# Designing a minibinder for a C45 peptidase domain

The target is a peptidase C45 hydrolase domain-containing protein, possibly just one domain of it. Its site combines helical surfaces with loops carrying histidines, glycines and charged residues.

Target sequence: MRIEEAVPYPRLELEGSAYERGRAYGEALGDMLPRFIEKEFYGRWGEGGREFGSKFLHSMEEWTPKAAEFLRGLSDSSGIPLDELAMVQAHEELVHGVHCSMVGAGKDETSDGKVYLGQNWDWRTSMNEFKLLLRQRTEEGLMVLTYAFCGLWSCAGMNSAGVALCWTSAYHPRTDGKAGEGVPTYAMIAELLEKESLEEAVELISSCPNAGWFIFSLASPEGIVKVEASPEFKAISHPRSFVATSGGSFQSDELLSKLGWEDLPPFQPAAARLSQLLVAYSGRLSSGLLLRFLSSHLPEDVKGAICEHGMKHATLDSMMFCPQDGRCWFVPGPPCRNRAFEVELDGSLTCSGGCRCRG

Starting binder, 77 residues: MTKSEFVDEVTKDPKVAKKQIKFLNKELKKVEKEIYRVKKSPDYGSPESDKKLDDLFDQEEDIKSMINIIKFKLRYS

Predicted starting complex, target first:
């Protein structure tokens, strides 16, 4: 038996304009923010990435103005220069360390007719000390709940307009494409989660310049929209259900043709197993089943595990979103070894004994 | 030589940088192939497999990051 007196995540609640929320965030993070930047950037690369910060900030000001204003507030309260904070938002463009496994199930695939979207977040275990759950109320009255890592305040999440977002990097075997003056990925994610409809979010992600290779998945009560983005081309699809992993290539034939990647070897060894499970449970999927699939030990066989539990690289969290209900589930640590707890967008993150993770 | 110093040196000449990117992509393909092999093996998910993947993920991350930074420096220099 396990007794919990509180949600096992550090948590923050912010309110106001994007600037005011950024200012309050920097005040709350204190010394965590410079330590995060030192550990993930300067301790690894020195100051080499910072020279690109002003270009990233310019792109943010043009395409993700709310994320840019959040950064201004964060800079003012932390004393860290804007170009440095903008560099941080381009983490995956510069450093590339996060791996994810995503699963989504549309309304016709689930037992309750609701859309679910979730992922495993795989990263260096040293990053565990910087993770938190962030809840924000915007000036427009929008509630936003995000999984965050210190200077990356929106890594995945959902909002009260019924928009949820997960993403992963995509395998990209070629490096001779255009490295662009793209919008930093984490700034894009933050801005997308402040959109008041799926249509507005899709419009932004479709039109903005992109400097990397990413698979974004947006979900609403109506279904799933998957956007596969490279610097030169994007492909949009509306799958009934899907699996995507960072070790796998893009899945759209159109995009693969435009990129000249039709002959790539498969890099998704667990994706076929997960896809088979989605087919086997079509019409009967649930948040519980999808979280079990992300543990990848089903049917209690270690072969084909999707979760990672190395000493240096592991699944730090698993998460699942139901945008219709404003409900989330989080598993702290590798999902094969840890329990889920439930979070409501409008609910308390604190529980007394037993807590809502049982439900 | 630090990774930053290496990148600065390599990007002084675009021809050198492009040759280095080609070399790093070849090394990356070897690492990614080994990751794929480990994830397909019957012992995937074991503690021994976890240790192999820790090392391979380090290598993959380092190579990818270096390629990305070289490409960005070429574009903005």

All structures and outcomes here are computed, not measured, with predicted complexes judged at their interface. Each swap changes the binder and is compared with the working design, the best so far.

## Along the binder's third helix

Binder K64 rests against target H96. What does K64R do?

Prediction: The score is essentially unchanged, and the swap is not kept. Arginine also rests on H96, so either long, positive side chain seems to serve.

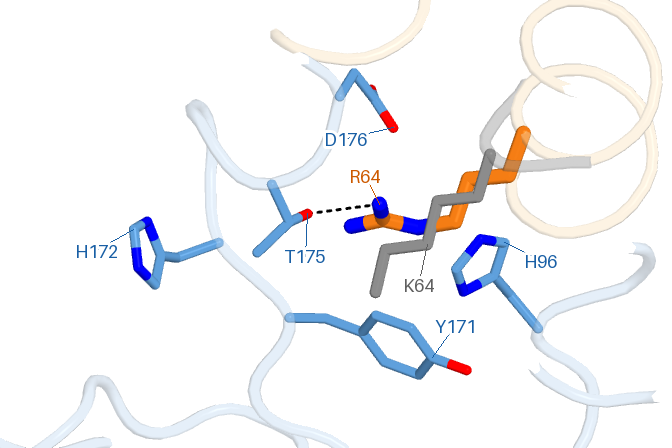
K64R near target H96 and Y171, with the old side chain gray, the new one orange and target residues blue. Here and below, any dashes link polar atoms that lie close in one sampled model; only those that persist from model to model count as bonds in the text.

Binder D54 packs against target G310 and K312 and hydrogen-bonds to the backbone of M311, K312 and H313. How does D54T fare?

Prediction: It is far inferior by the score, with no reliable binding pose. Aspartate's carboxylate suits a run of backbone NH groups, an arrangement that threonine probably cannot satisfy.

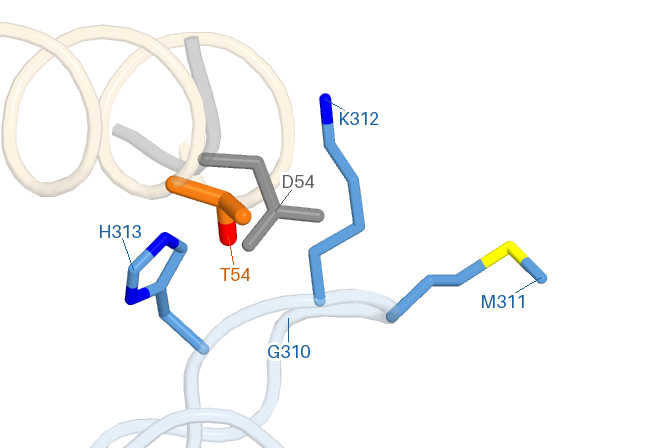
D54T overlaid on the earlier pose, beside target G310 through H313.

Binder F72 lies against target F52, L94 and A179. What follows from F72E?

Prediction: The design underperforms in silico. Of those partners, glutamate keeps only F52, and binder K71 shifts its backbone hydrogen bond from target T175 to R174. A charge likely suits this nonpolar pocket poorly.

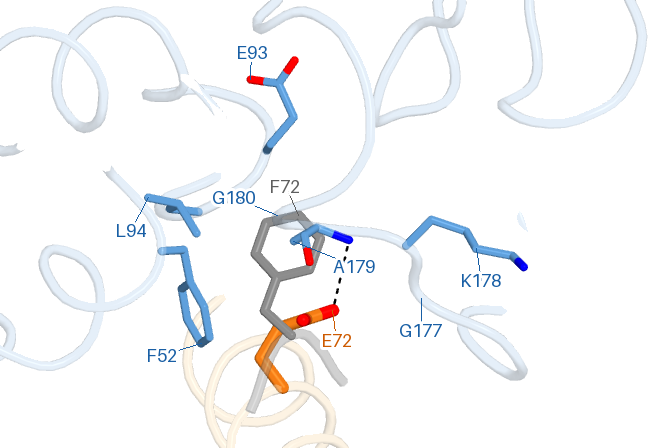
F72E among target F52, L94 and A179.

Binder D50 hydrogen-bonds to target H309 and packs against H309 and G310. What is the effect of D50L?

Prediction: The swap is predicted to be harmful, leaving the binder's placement uncertain. Leucine's side chain cannot hydrogen-bond, so losing the link to H309 may be the cause.

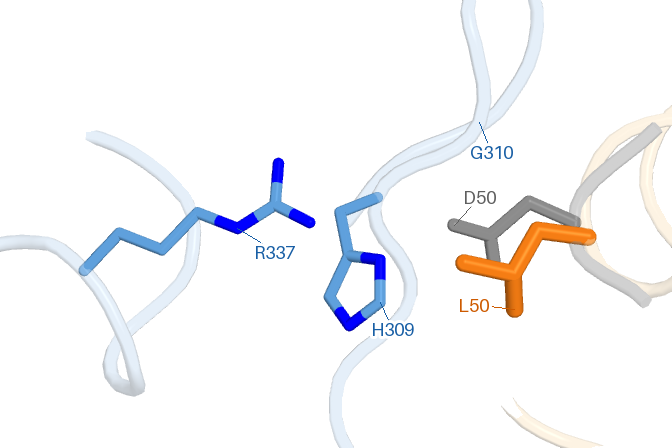
D50L overlaid on the earlier pose, near target H309 and G310.

Binder S65 touches target W45 and V95 and hydrogen-bonds to the V95 backbone. How does S65F compare?

Prediction: It is inferior by the score, and no convincing complex emerges. The ring removes the hydroxyl and probably needs more room than this spot offers.

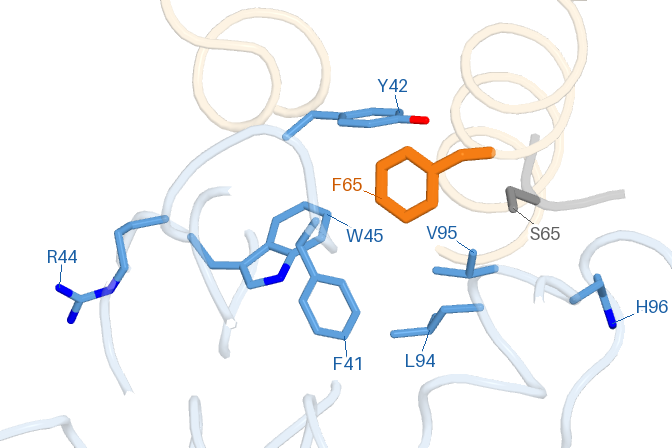
S65F beside target W45 and V95.

Binder D54 holds the target backbone from M311 to H313, while binder D55 forms a salt bridge with target K312. What happens with D54E and D55W together?

Prediction: The pair underperforms badly in silico and gives no dependable pose. Glutamate may overreach the backbone groups, and tryptophan cannot form a salt bridge, but their effects cannot be separated.

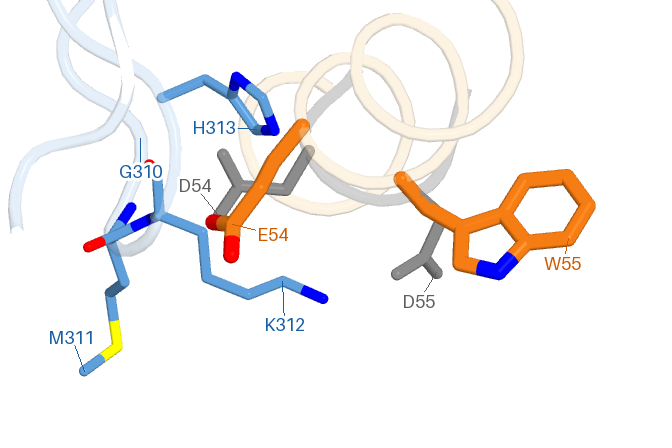
D54E and D55W overlaid on the earlier pose, beside target G310 through H313.

## Around the target's P269 and W45

Binder Y36, in helix 2, lies against target P269. What does Y36R bring?

Prediction: The swap is predicted to be harmful, and the binding mode becomes uncertain. Aromatic rings stack well on proline, and flexible arginine may be a poor substitute.

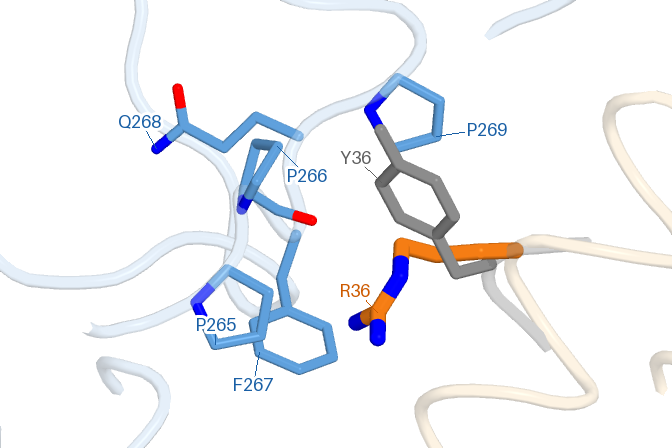
Y36R overlaid on the earlier pose, near target F267 and P269.

Binder I69, in helix 3, packs against target W45. How does I69R perform?

Prediction: It outperforms the starting binder in silico and becomes the working design. Arginine keeps W45, reaches target L94 and hydrogen-bonds to the backbone of G48 and L94. Its long stem probably preserves the packing while its tip finds carbonyl oxygens that isoleucine cannot use.

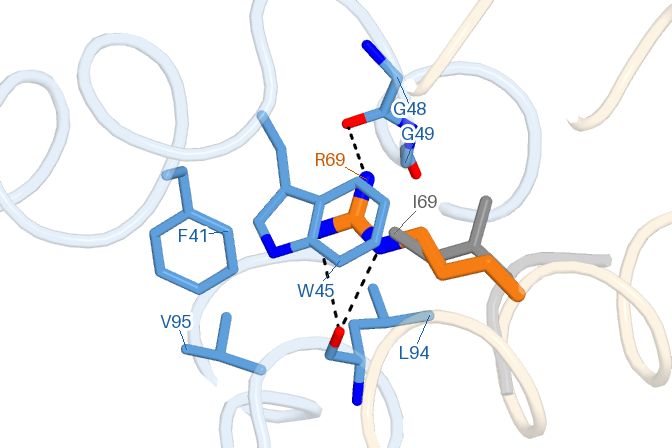
I69R among target W45, G48 and L94.

Binder S4, in helix 1, only grazes target W45 and G48. Binder E61, in helix 3, forms salt bridges with target R44 and R124 and touches G97. What comes of combining S4P and E61Q?

Prediction: The design is superior by the score, and both swaps join I69R. P4 settles against W45. Q61 hydrogen-bonds to both arginines and to the backbone of target V95 and H96, while binder N68 gains a hydrogen bond to H96. An amide can both donate and accept, which may suit this mixed pocket, though neither swap can be credited alone.

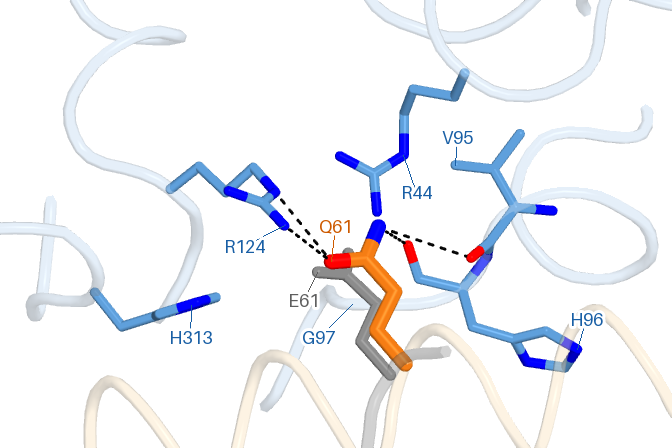
E61Q among target R44, V95, H96 and R124.

## The binder's C-terminal end

Binder Y76 packs against target F52, K55 and G180 and hydrogen-bonds to the G180 backbone. What does Y76F change?

Prediction: It underperforms the working design in silico. The ring still meets F52 and K55 and now touches E181, but the hydrogen bond is gone, suggesting that the hydroxyl matters.

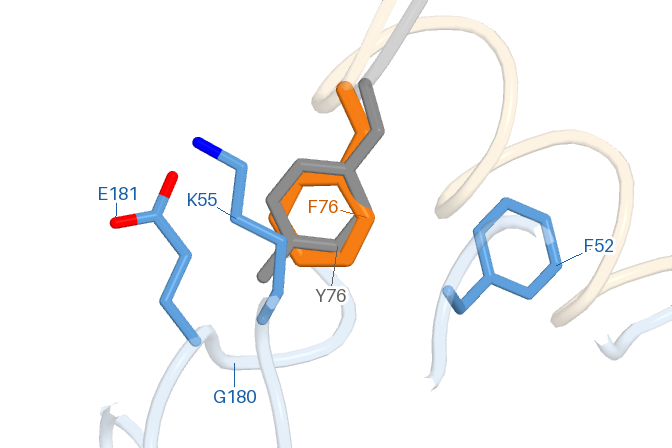
Y76F near target F52, K55, G180 and E181.

Binder R75 forms a salt bridge with target E181. How does R75I fare?

Prediction: The swap is predicted to be harmless but offers no gain, so R75 stays. Isoleucine touches target A179 instead. That packing may offset the salt bridge, or neither may contribute much.

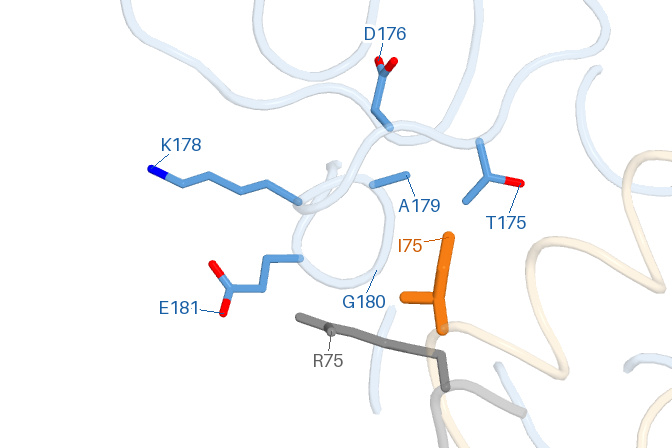
R75I near target A179 and E181.

Binder F72 now nestles among target F52, F56, E93, L94, A179 and G180. What is the result of F72Y?

Prediction: It is markedly inferior by the score. Tyrosine hydrogen-bonds to the backbone of target A211 but loses F56 and G180. Farther away, binder Y36 leaves target P269, and binder K39 and Y44 lose their bonds to target E308. As with glutamate, a polar group seems to fit this pocket poorly, here perhaps shifting the whole binder.

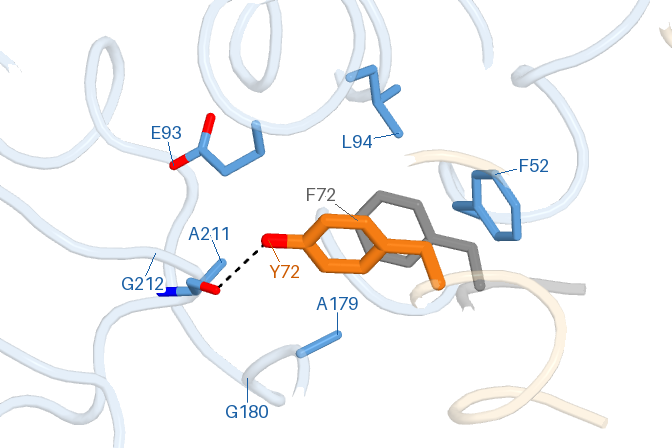
F72Y among target F52, L94, A179 and A211.

## Helix 3 and the loop before it

Binder S65 still sits against target W45 and V95, bonded to the V95 backbone. What does S65T do?

Prediction: The design underperforms by a wide margin in silico. Threonine keeps the same local contacts, so these do not explain the drop, although binder K73 loses its salt bridge to target E51. Taken with S65F, this suggests there is little room beyond serine.

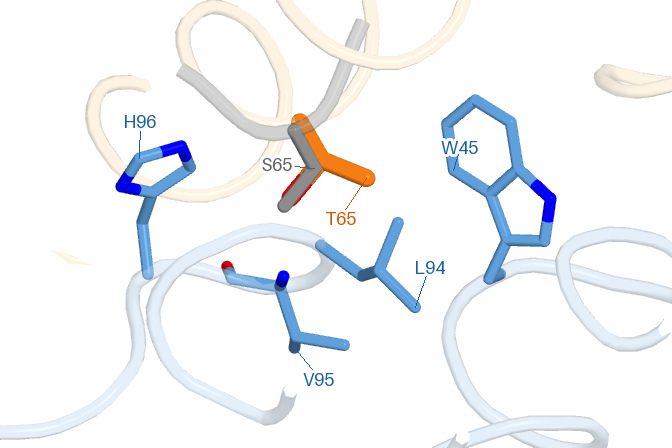
S65T beside target W45 and V95.

Binder D50 packs against target H309 and G310, with a hydrogen bond to H309. How does D50Y compare?

Prediction: The swap is predicted to be helpful and enters the working design. Tyrosine retains the packing and the hydrogen bond that leucine could not offer, so polar bonding may matter more than charge. The gain itself is harder to explain: binder K22 and K71 pick up target T175 and G177, but binder Y44 and Q61 lose hydrogen bonds to target E308 and R44, respectively.

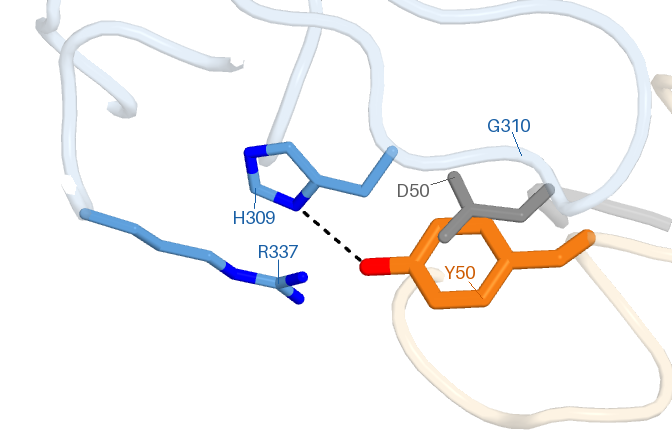
D50Y near target H309 and G310.

Binder Y44, in the loop before helix 3, now rests on target K303. What follows from Y44A?

Prediction: It is far inferior by the score, with no trustworthy placement on the target. The ring may cover lysine's nonpolar stem or brace the binder's loop, and alanine is probably too small for either job.

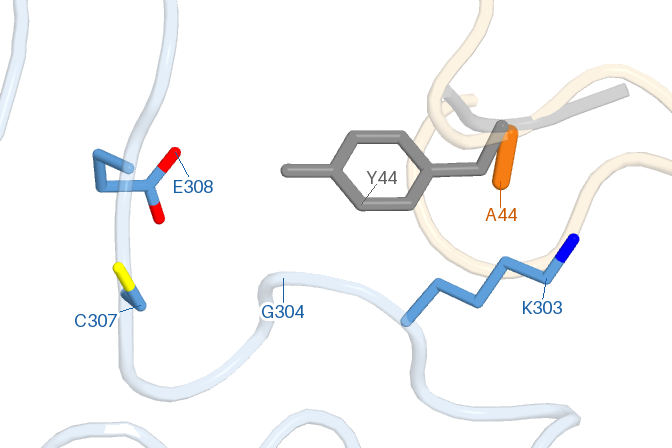
Y44A overlaid on the earlier pose, near target K303 and E308.

## What this target wants from a binder

The best design carries S4P, D50Y, E61Q and I69R. It is far superior to the start by the score, and its interface is predicted with confidence.

Final binder: MTKPEFVDEVTKDPKVAKKQIKFLNKELKKVEKEIYRVKKSPDYGSPESYKKLDDLFDQEQDIKSMINRIKFKLRYS

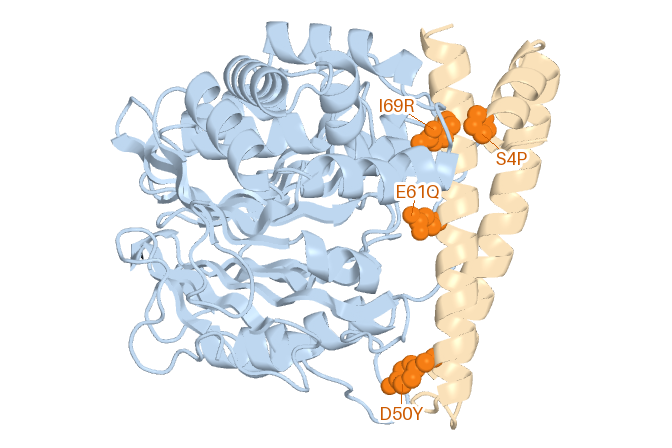
The final complex, with the target pale blue, the binder pale orange and the changed side chains as orange spheres.

The predictions favor an interface carried by the binder's third helix. They prefer aspartate at 54 against the target's M311 to H313 backbone, small serine at 65 beside V95, and nonpolar phenylalanine at 72 against F52 and L94. Side chains that both pack and hydrogen-bond do well: tyrosine at 50 by target H309, arginine at 69 by W45, and tyrosine at 76 by G180. Glutamine at 61 and proline at 4 are favored as a pair.

Outside that helix, the predictions support keeping tyrosines at binder positions 36 and 44, against target P269 and K303. Positions 64 and 75 tolerate the swaps tried. The changes to avoid, on this computed evidence, are replacing D54, enlarging S65, adding polarity at 72, removing hydrogen bonding at 50 or 76, and giving up the rings at 36 or 44.